# Changing a nanobody one residue at a time against a Sulfobacillus HIT family protein

The target, a HIT family protein from Sulfobacillus (possibly a single domain of it): MGSVFSQIVNGELPSFRIQENERFLAFLDIRPVRPGHTLIVPKEEVDHFFDLDEELLQEILIFAKPVSQALKKVTGCERVAAVVAGFDVPHAHLHLIPAFSMSDLDLRQGNSTNPDALRDMAGKIRQAL

The starting nanobody: QVQLAESGGGLVQPGGSLRLSCSASGGILDILRVGWYRQAPGKQRELVASIGMIGDASTNYADSVKGRFTISRDNVEKRVYLEMNNLKPEDTAVYYCNALKWKGEYWGQGTQVTVSS

Here is the predicted structure of the unmutated complex.
Amino acid sequence: MGSVFSQIVNGELPSFRIQENERFLAFLDIRPVRPGHTLIVPKEEVDHFFDLDEELLQEILIFAKPVSQALKKVTGCERVAAVVAGFDVPHAHLHLIPAFSMSDLDLRQGNSTNPDALRDMAGKIRQAL
Amino acid sequence: QVQLAESGGGLVQPGGSLRLSCSASGGILDILRVGWYRQAPGKQRELVASIGMIGDASTNYADSVKGRFTISRDNVEKRVYLEMNNLKPEDTAVYYCNALKWKGEYWGQGTQVTVSS
């Protein structure tokens, strides 16, 4: 059985999708630190981010670039922070957080959010791509 | 942490019906899926039915219960039901509610269903 992120990639679990290509999927974190908090995952299931093969490591930030630009347009954030941690789900993922201060980089500050708000946010981000 | 409570189990004759209920409290907004599992004595726990809690209410059923069991939800109250019709002795088991979140699964204490004449 694959990780919950593999189940999201395969359509077995719901997600608030933003962008996708043959190797990566971007979708909203359901416990965002700030509105627009996004995850980018490789479709290949690898636990530790730095165990990704070199091609995937080279490409993930290129995939992230237009997503980060859309996040800044939509949220007006000071910076889009990029964070790698990986303690909660054993599937490599990159956080993109619309940050207004250093406290917005604390992943422990995330809270469950109404699914309607997540759907609306994902729509805004997609429109700004 | 989410807390799950099952109810509605009991003793029923073959061909009878029961309705199980699972209620969730605590951190409930990020529950992705709720499922009913069952475990008969000496058997492994098996999925009976599941339903999505975010987005569309997609359902999945074990082949052994298709057409006899129906899963449904009240997504506002985070309550999930299993309507069990035309019950058979082989449906006898402890039925568990399960909630899936990104971090893992949470289980209820279980409710006994016994189908016997």

The site includes target loops spanning Gly11 to Phe16, Asp29 to Arg31, Asp88 to Val89 and Ser112 to Asn114. Helices contribute residues such as Val4, Phe5, Ile8 and Pro115, while strands supply Phe27, Leu28 and Leu39. Both chains are numbered sequentially, without an antibody numbering scheme.

All structures and binding outcomes here are computed predictions, not measurements. Each candidate makes one replacement in the template, the best design so far. The first template is the starting nanobody, which has no reliably modelled position on the target.

## 1. G55A in CDR2

G55A is predicted to be tolerated, scoring about level with the template. The added methyl group lies against target Pro14 and Phe16, but the glycine version offers no dependable complex for comparison. These contacts bring no clear gain, and the template keeps Gly55.

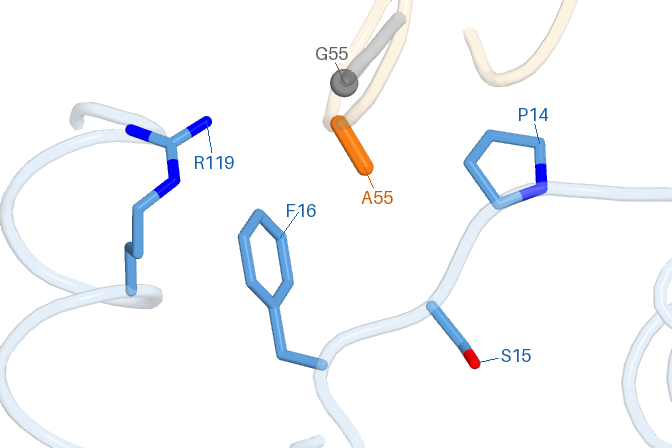
G55A near target Pro14, Ser15, Phe16 and Arg119, with the old side chain gray, the new one orange and target residues blue. In every panel, a dashed line is a polar contact in that particular model; only those that persist from model to model count as bonds in the text.

## 2. D30L in CDR1

D30L scores below the template and is set aside. It exchanges a negative charge for a hydrophobic side chain of similar size. Neither version docks convincingly, so no particular contact can account for the decline.

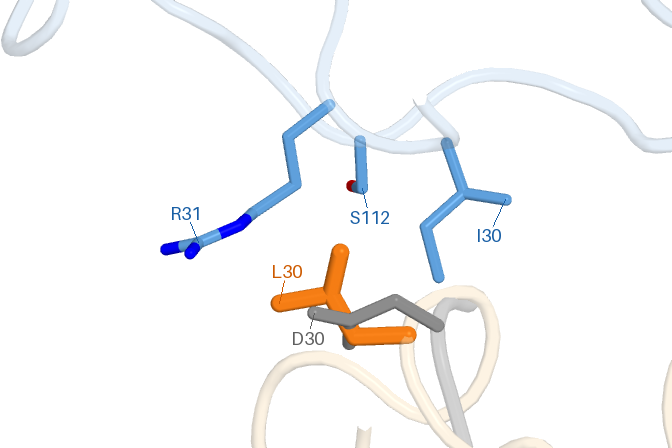
D30L beside target Ile30, Arg31 and Ser112.

## 3. G52N in CDR2

G52N is predicted to strengthen binding. Where the template has no settled pose, the candidate rests Asn52 against target Pro14. The new side chain may supply missing surface, or the loss of a flexible glycine may steady CDR2. This candidate becomes the template.

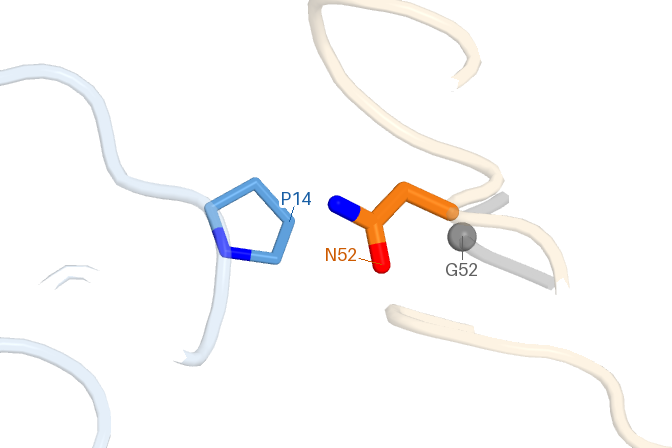
G52N with target Pro14.

## 4. I54P in CDR2

I54P is expected to hurt binding badly. Binder Ile54 nestles against target Pro14, Phe16 and Pro115, a patch of nonpolar rings, whereas the proline version cannot be placed with confidence. Proline has less reach and restricts the backbone, either of which could spoil the fit. Ile54 stays.

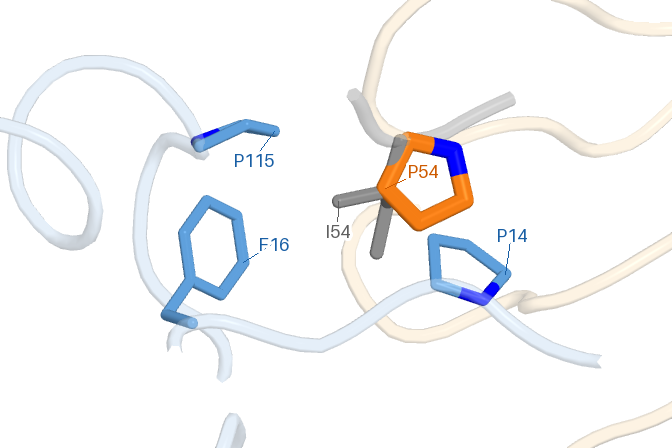
I54P among target Pro14, Phe16 and Pro115.

## 5. W102E in CDR3

W102E scores far below the template. Binder Trp102 lies against target Val4, Phe5, Ile8, Phe27, Asp29, Ile30 and Leu39, and with glutamate no reliable complex forms. A smaller, charged side chain probably cannot substitute for a broad aromatic ring in this mostly hydrophobic pocket. The replacement is dropped.

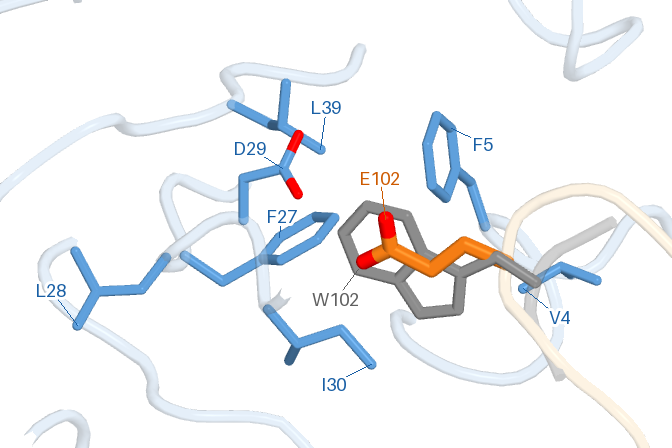
W102E with target Val4, Phe5, Phe27, Leu28, Asp29, Ile30 and Leu39.

## 6. I54T in CDR2

I54T is predicted to weaken binding. Threonine only grazes target Pro14 and gives up isoleucine's contacts with Phe16 and Pro115. CDR1 also loosens: binder Leu29 leaves target Thr113, and binder Asp30 no longer packs against target Ile30 or Ser112. The shorter side chain may therefore alter how the whole nanobody sits. The template is unchanged.

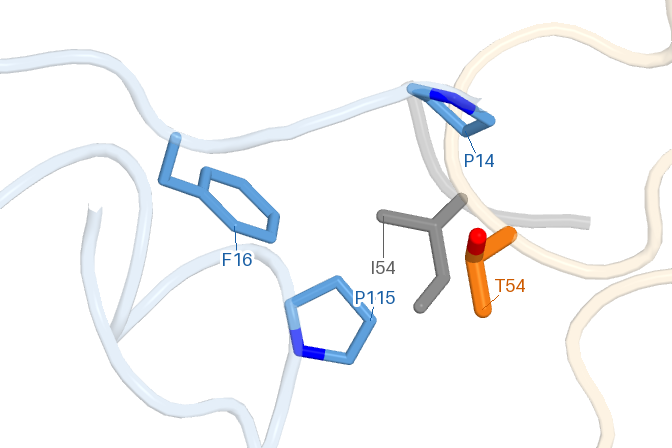
I54T next to target Pro14, Phe16 and Pro115.

## 7. G55A in CDR2

Made in the template carrying Asn52, G55A is predicted to be advantageous. Gly55 has no consistent contact, while alanine reaches target Phe16, although binder Trp102 loses touch with target Ile8. The methyl group plausibly helps more once Asn52 has settled the pose, so a neutral replacement can be worth revisiting in a new background. Ala55 joins the template.

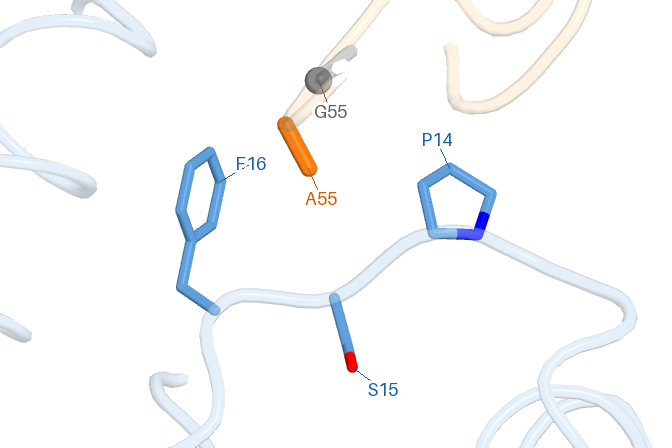
G55A near target Pro14, Ser15 and Phe16.

## 8. R33H in CDR1

R33H is predicted to be severely damaging. Binder Arg33 forms a hydrogen bond to the backbone of target Glu12 and leans on Leu13, but the histidine version has no trustworthy pose. Histidine is shorter and usually uncharged, so it may be unable to make the same link. Arg33 is retained.

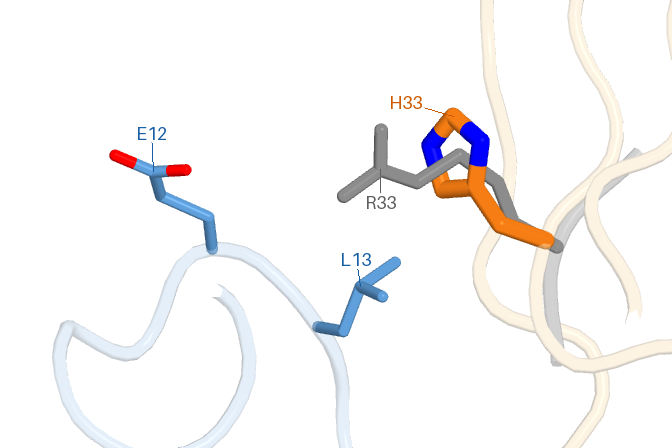
R33H with target Glu12 and Leu13.

## 9. W102M in CDR3

Binding is expected to suffer greatly with W102M. Tryptophan's contacts with target Val4, Phe5, Phe27, Asp29, Ile30 and Leu39 give way to an uncertain pose. Methionine is hydrophobic, so the earlier result with glutamate is unlikely to reflect charge alone. The pocket seems to need a large, flat ring, and Trp102 stays.

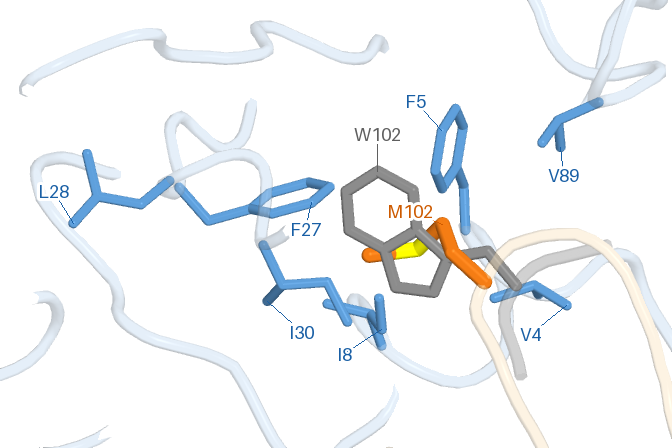
W102M with target Val4, Phe5, Ile8, Phe27, Leu28, Ile30 and Val89.

## 10. I54V in CDR2

I54V scores far below the template and is not kept. Valine touches the same target residues as isoleucine, Pro14, Phe16 and Pro115, so the contacts do not explain the drop. Being one carbon smaller, it may fill the patch less snugly. Together with proline and threonine, it suggests that isoleucine's exact shape matters.

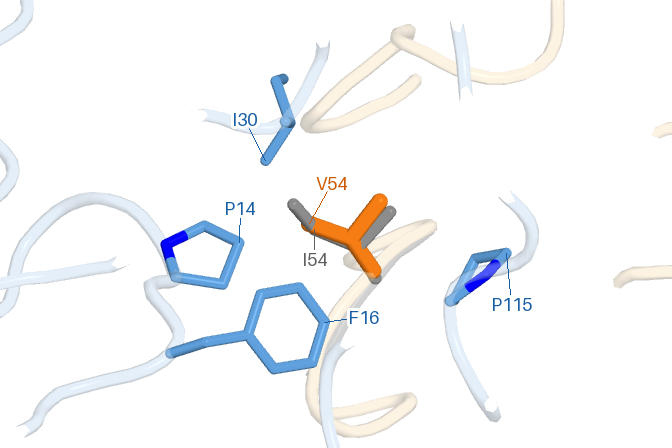
I54V with target Pro14, Phe16, Ile30 and Pro115.

## 11. K101I in CDR3

K101I is predicted to weaken binding sharply. Binder Lys101 merely brushes target Val4, yet the isoleucine version lacks a dependable pose. So faint a contact cannot explain the loss. One possibility is that a branched side chain reshapes the loop presenting the neighbouring Trp102. The template keeps lysine.

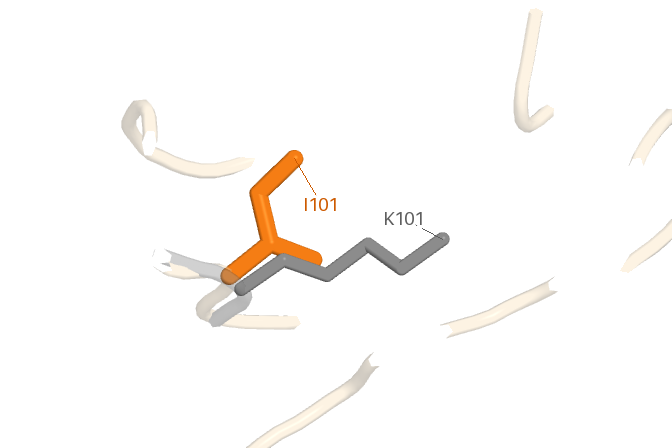
K101I, with no target residue close enough to be drawn.

## 12. L29D in CDR1

L29D is expected to hurt considerably. Binder Leu29 packs against target Ser112 and Thr113, which aspartate scarcely reaches. Although those target residues are polar, leucine can cover their carbon atoms, whereas a carboxylate there may lose water without gaining a partner. Leu29 remains.

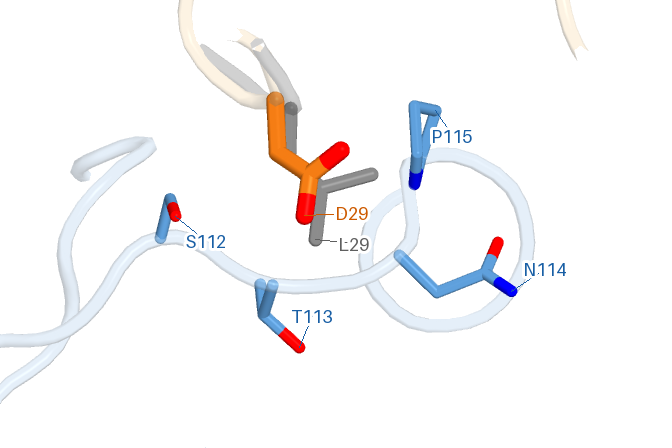
L29D beside target Ser112, Thr113, Asn114 and Pro115.

## 13. R33A in CDR1

The prediction for R33A is strongly damaging. Alanine loses arginine's hydrogen bond to the target Glu12 backbone and keeps only a glancing contact with Leu13. As with histidine, the likely shortfall is arginine's combination of length and a hydrogen-bonding tip. The candidate is discarded.

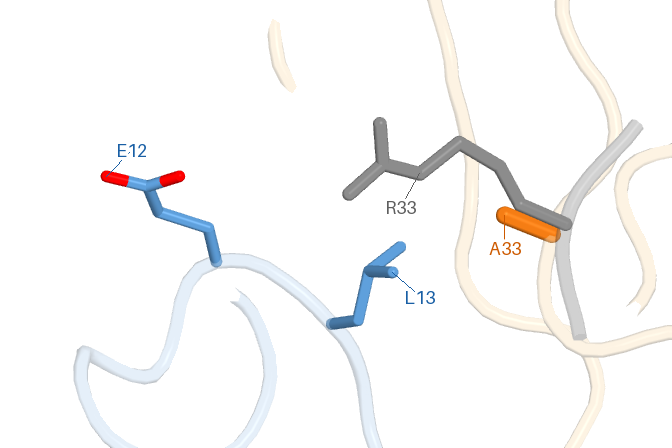
R33A with target Glu12 and Leu13.

## 14. D30T in CDR1

D30T scores well below the template, by a wide margin. Binder Asp30 packs against target Ile30 and Ser112 and forms a salt bridge with Arg31. Threonine still touches all of these residues but has no charge to pair with the arginine. That points to the salt bridge as the important loss, and Asp30 stays.

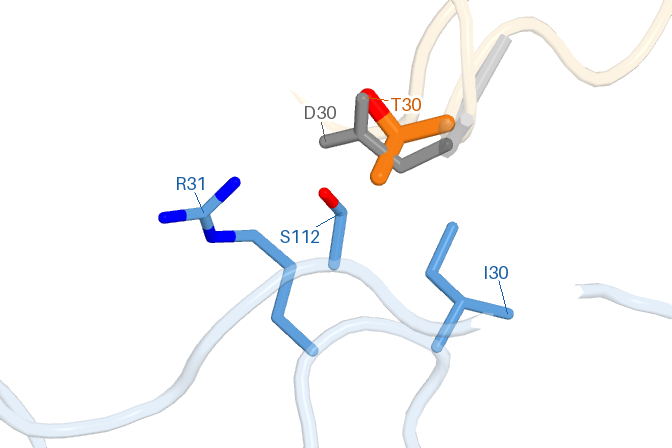
D30T among target Ile30, Arg31 and Ser112.

## 15. D30S in CDR1

D30S is predicted to weaken binding greatly and is set aside. In place of aspartate's packing and its salt bridge to target Arg31, serine yields no reliable complex. Leucine, threonine and serine differ in size and polarity, but all are neutral, which suggests that this position needs its negative charge.

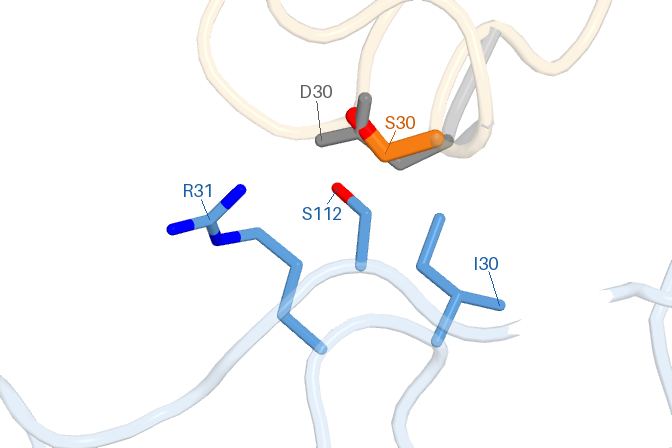
D30S near target Ile30, Arg31 and Ser112.

## 16. S58K in CDR2

S58K is expected to help binding. Binder Ser58 makes no lasting contact, and lysine only skims target Gly11. Nearby, however, binder Ala55 gains contacts with target Pro14 and Ser15. The benefit may thus be indirect, with CDR2 seating more closely against the target loop. Lys58 is carried into the template.

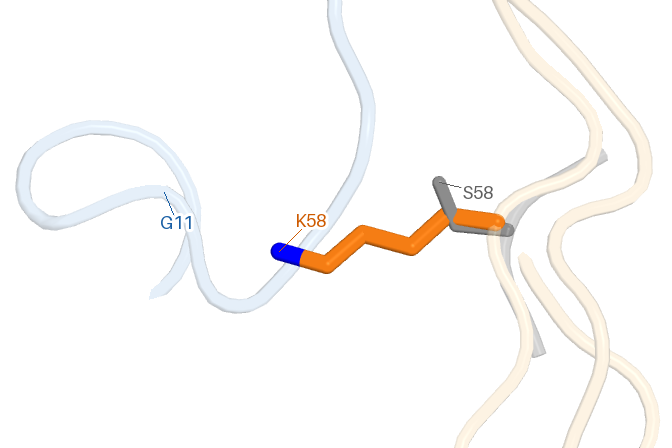
S58K with target Gly11.

## 17. L32F in CDR1

L32F scores far below the template. Binder Leu32 rests on target Pro14, while the phenylalanine version finds no convincing pose. Both side chains are hydrophobic, so the larger, rigid ring may simply crowd a spot that leucine fits. Leu32 is kept.

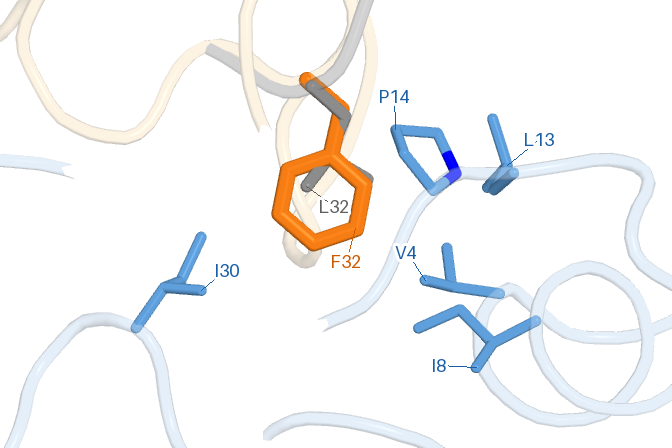
L32F with target Val4, Ile8, Leu13, Pro14 and Ile30.

## The resulting design

The best design overall is candidate 16, which carries G52N/G55A/S58K, all in CDR2. It scores far above the starting nanobody, and its interface is modelled with confidence.

Its sequence: QVQLAESGGGLVQPGGSLRLSCSASGGILDILRVGWYRQAPGKQRELVASINMIADAKTNYADSVKGRFTISRDNVEKRVYLEMNNLKPEDTAVYYCNALKWKGEYWGQGTQVTVSS

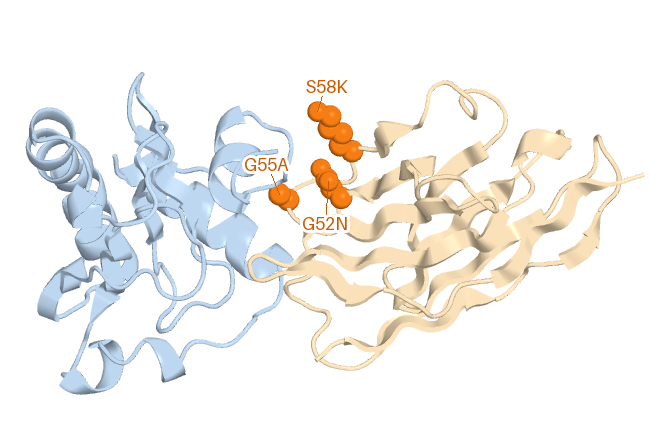
The whole final complex, with the target pale blue, the binder pale orange and side chains that differ from the start shown as orange spheres.

## What this target wants from a binder

The predictions favor a large aromatic side chain, Trp102, in the pocket formed by target Val4, Phe5, Phe27, Asp29, Ile30 and Leu39. They also favor close packing around target Pro14, which binder Leu32, Asn52, Ile54 and Ala55 all touch. Ile54 extends to target Phe16 and Pro115, and the small Ala55 to Ser15 and Phe16. Binder Leu29 adds a nonpolar contact with target Ser112 and Thr113.

Among polar residues, the models prefer a negative charge at binder position 30, opposite target Arg31. They also prefer the long Arg33 against target Leu13, although its hydrogen bond to Glu12 is absent from the final model. Lysine is favored at binder positions 58 and 101, for reasons their direct contacts leave unclear. Binder Leu100 packs on target Leu13 and binder Lys103 forms a salt bridge with target Asp88, but neither is varied, so their importance is untested.

The predictions argue against shrinking binder Arg33, Ile54 or Trp102, enlarging Leu32, putting an acid at position 29, or removing the charge at position 30. Even replacements that stay hydrophobic score poorly at positions 32, 54 and 102, so the modelled site appears to reward fit as well as chemical class.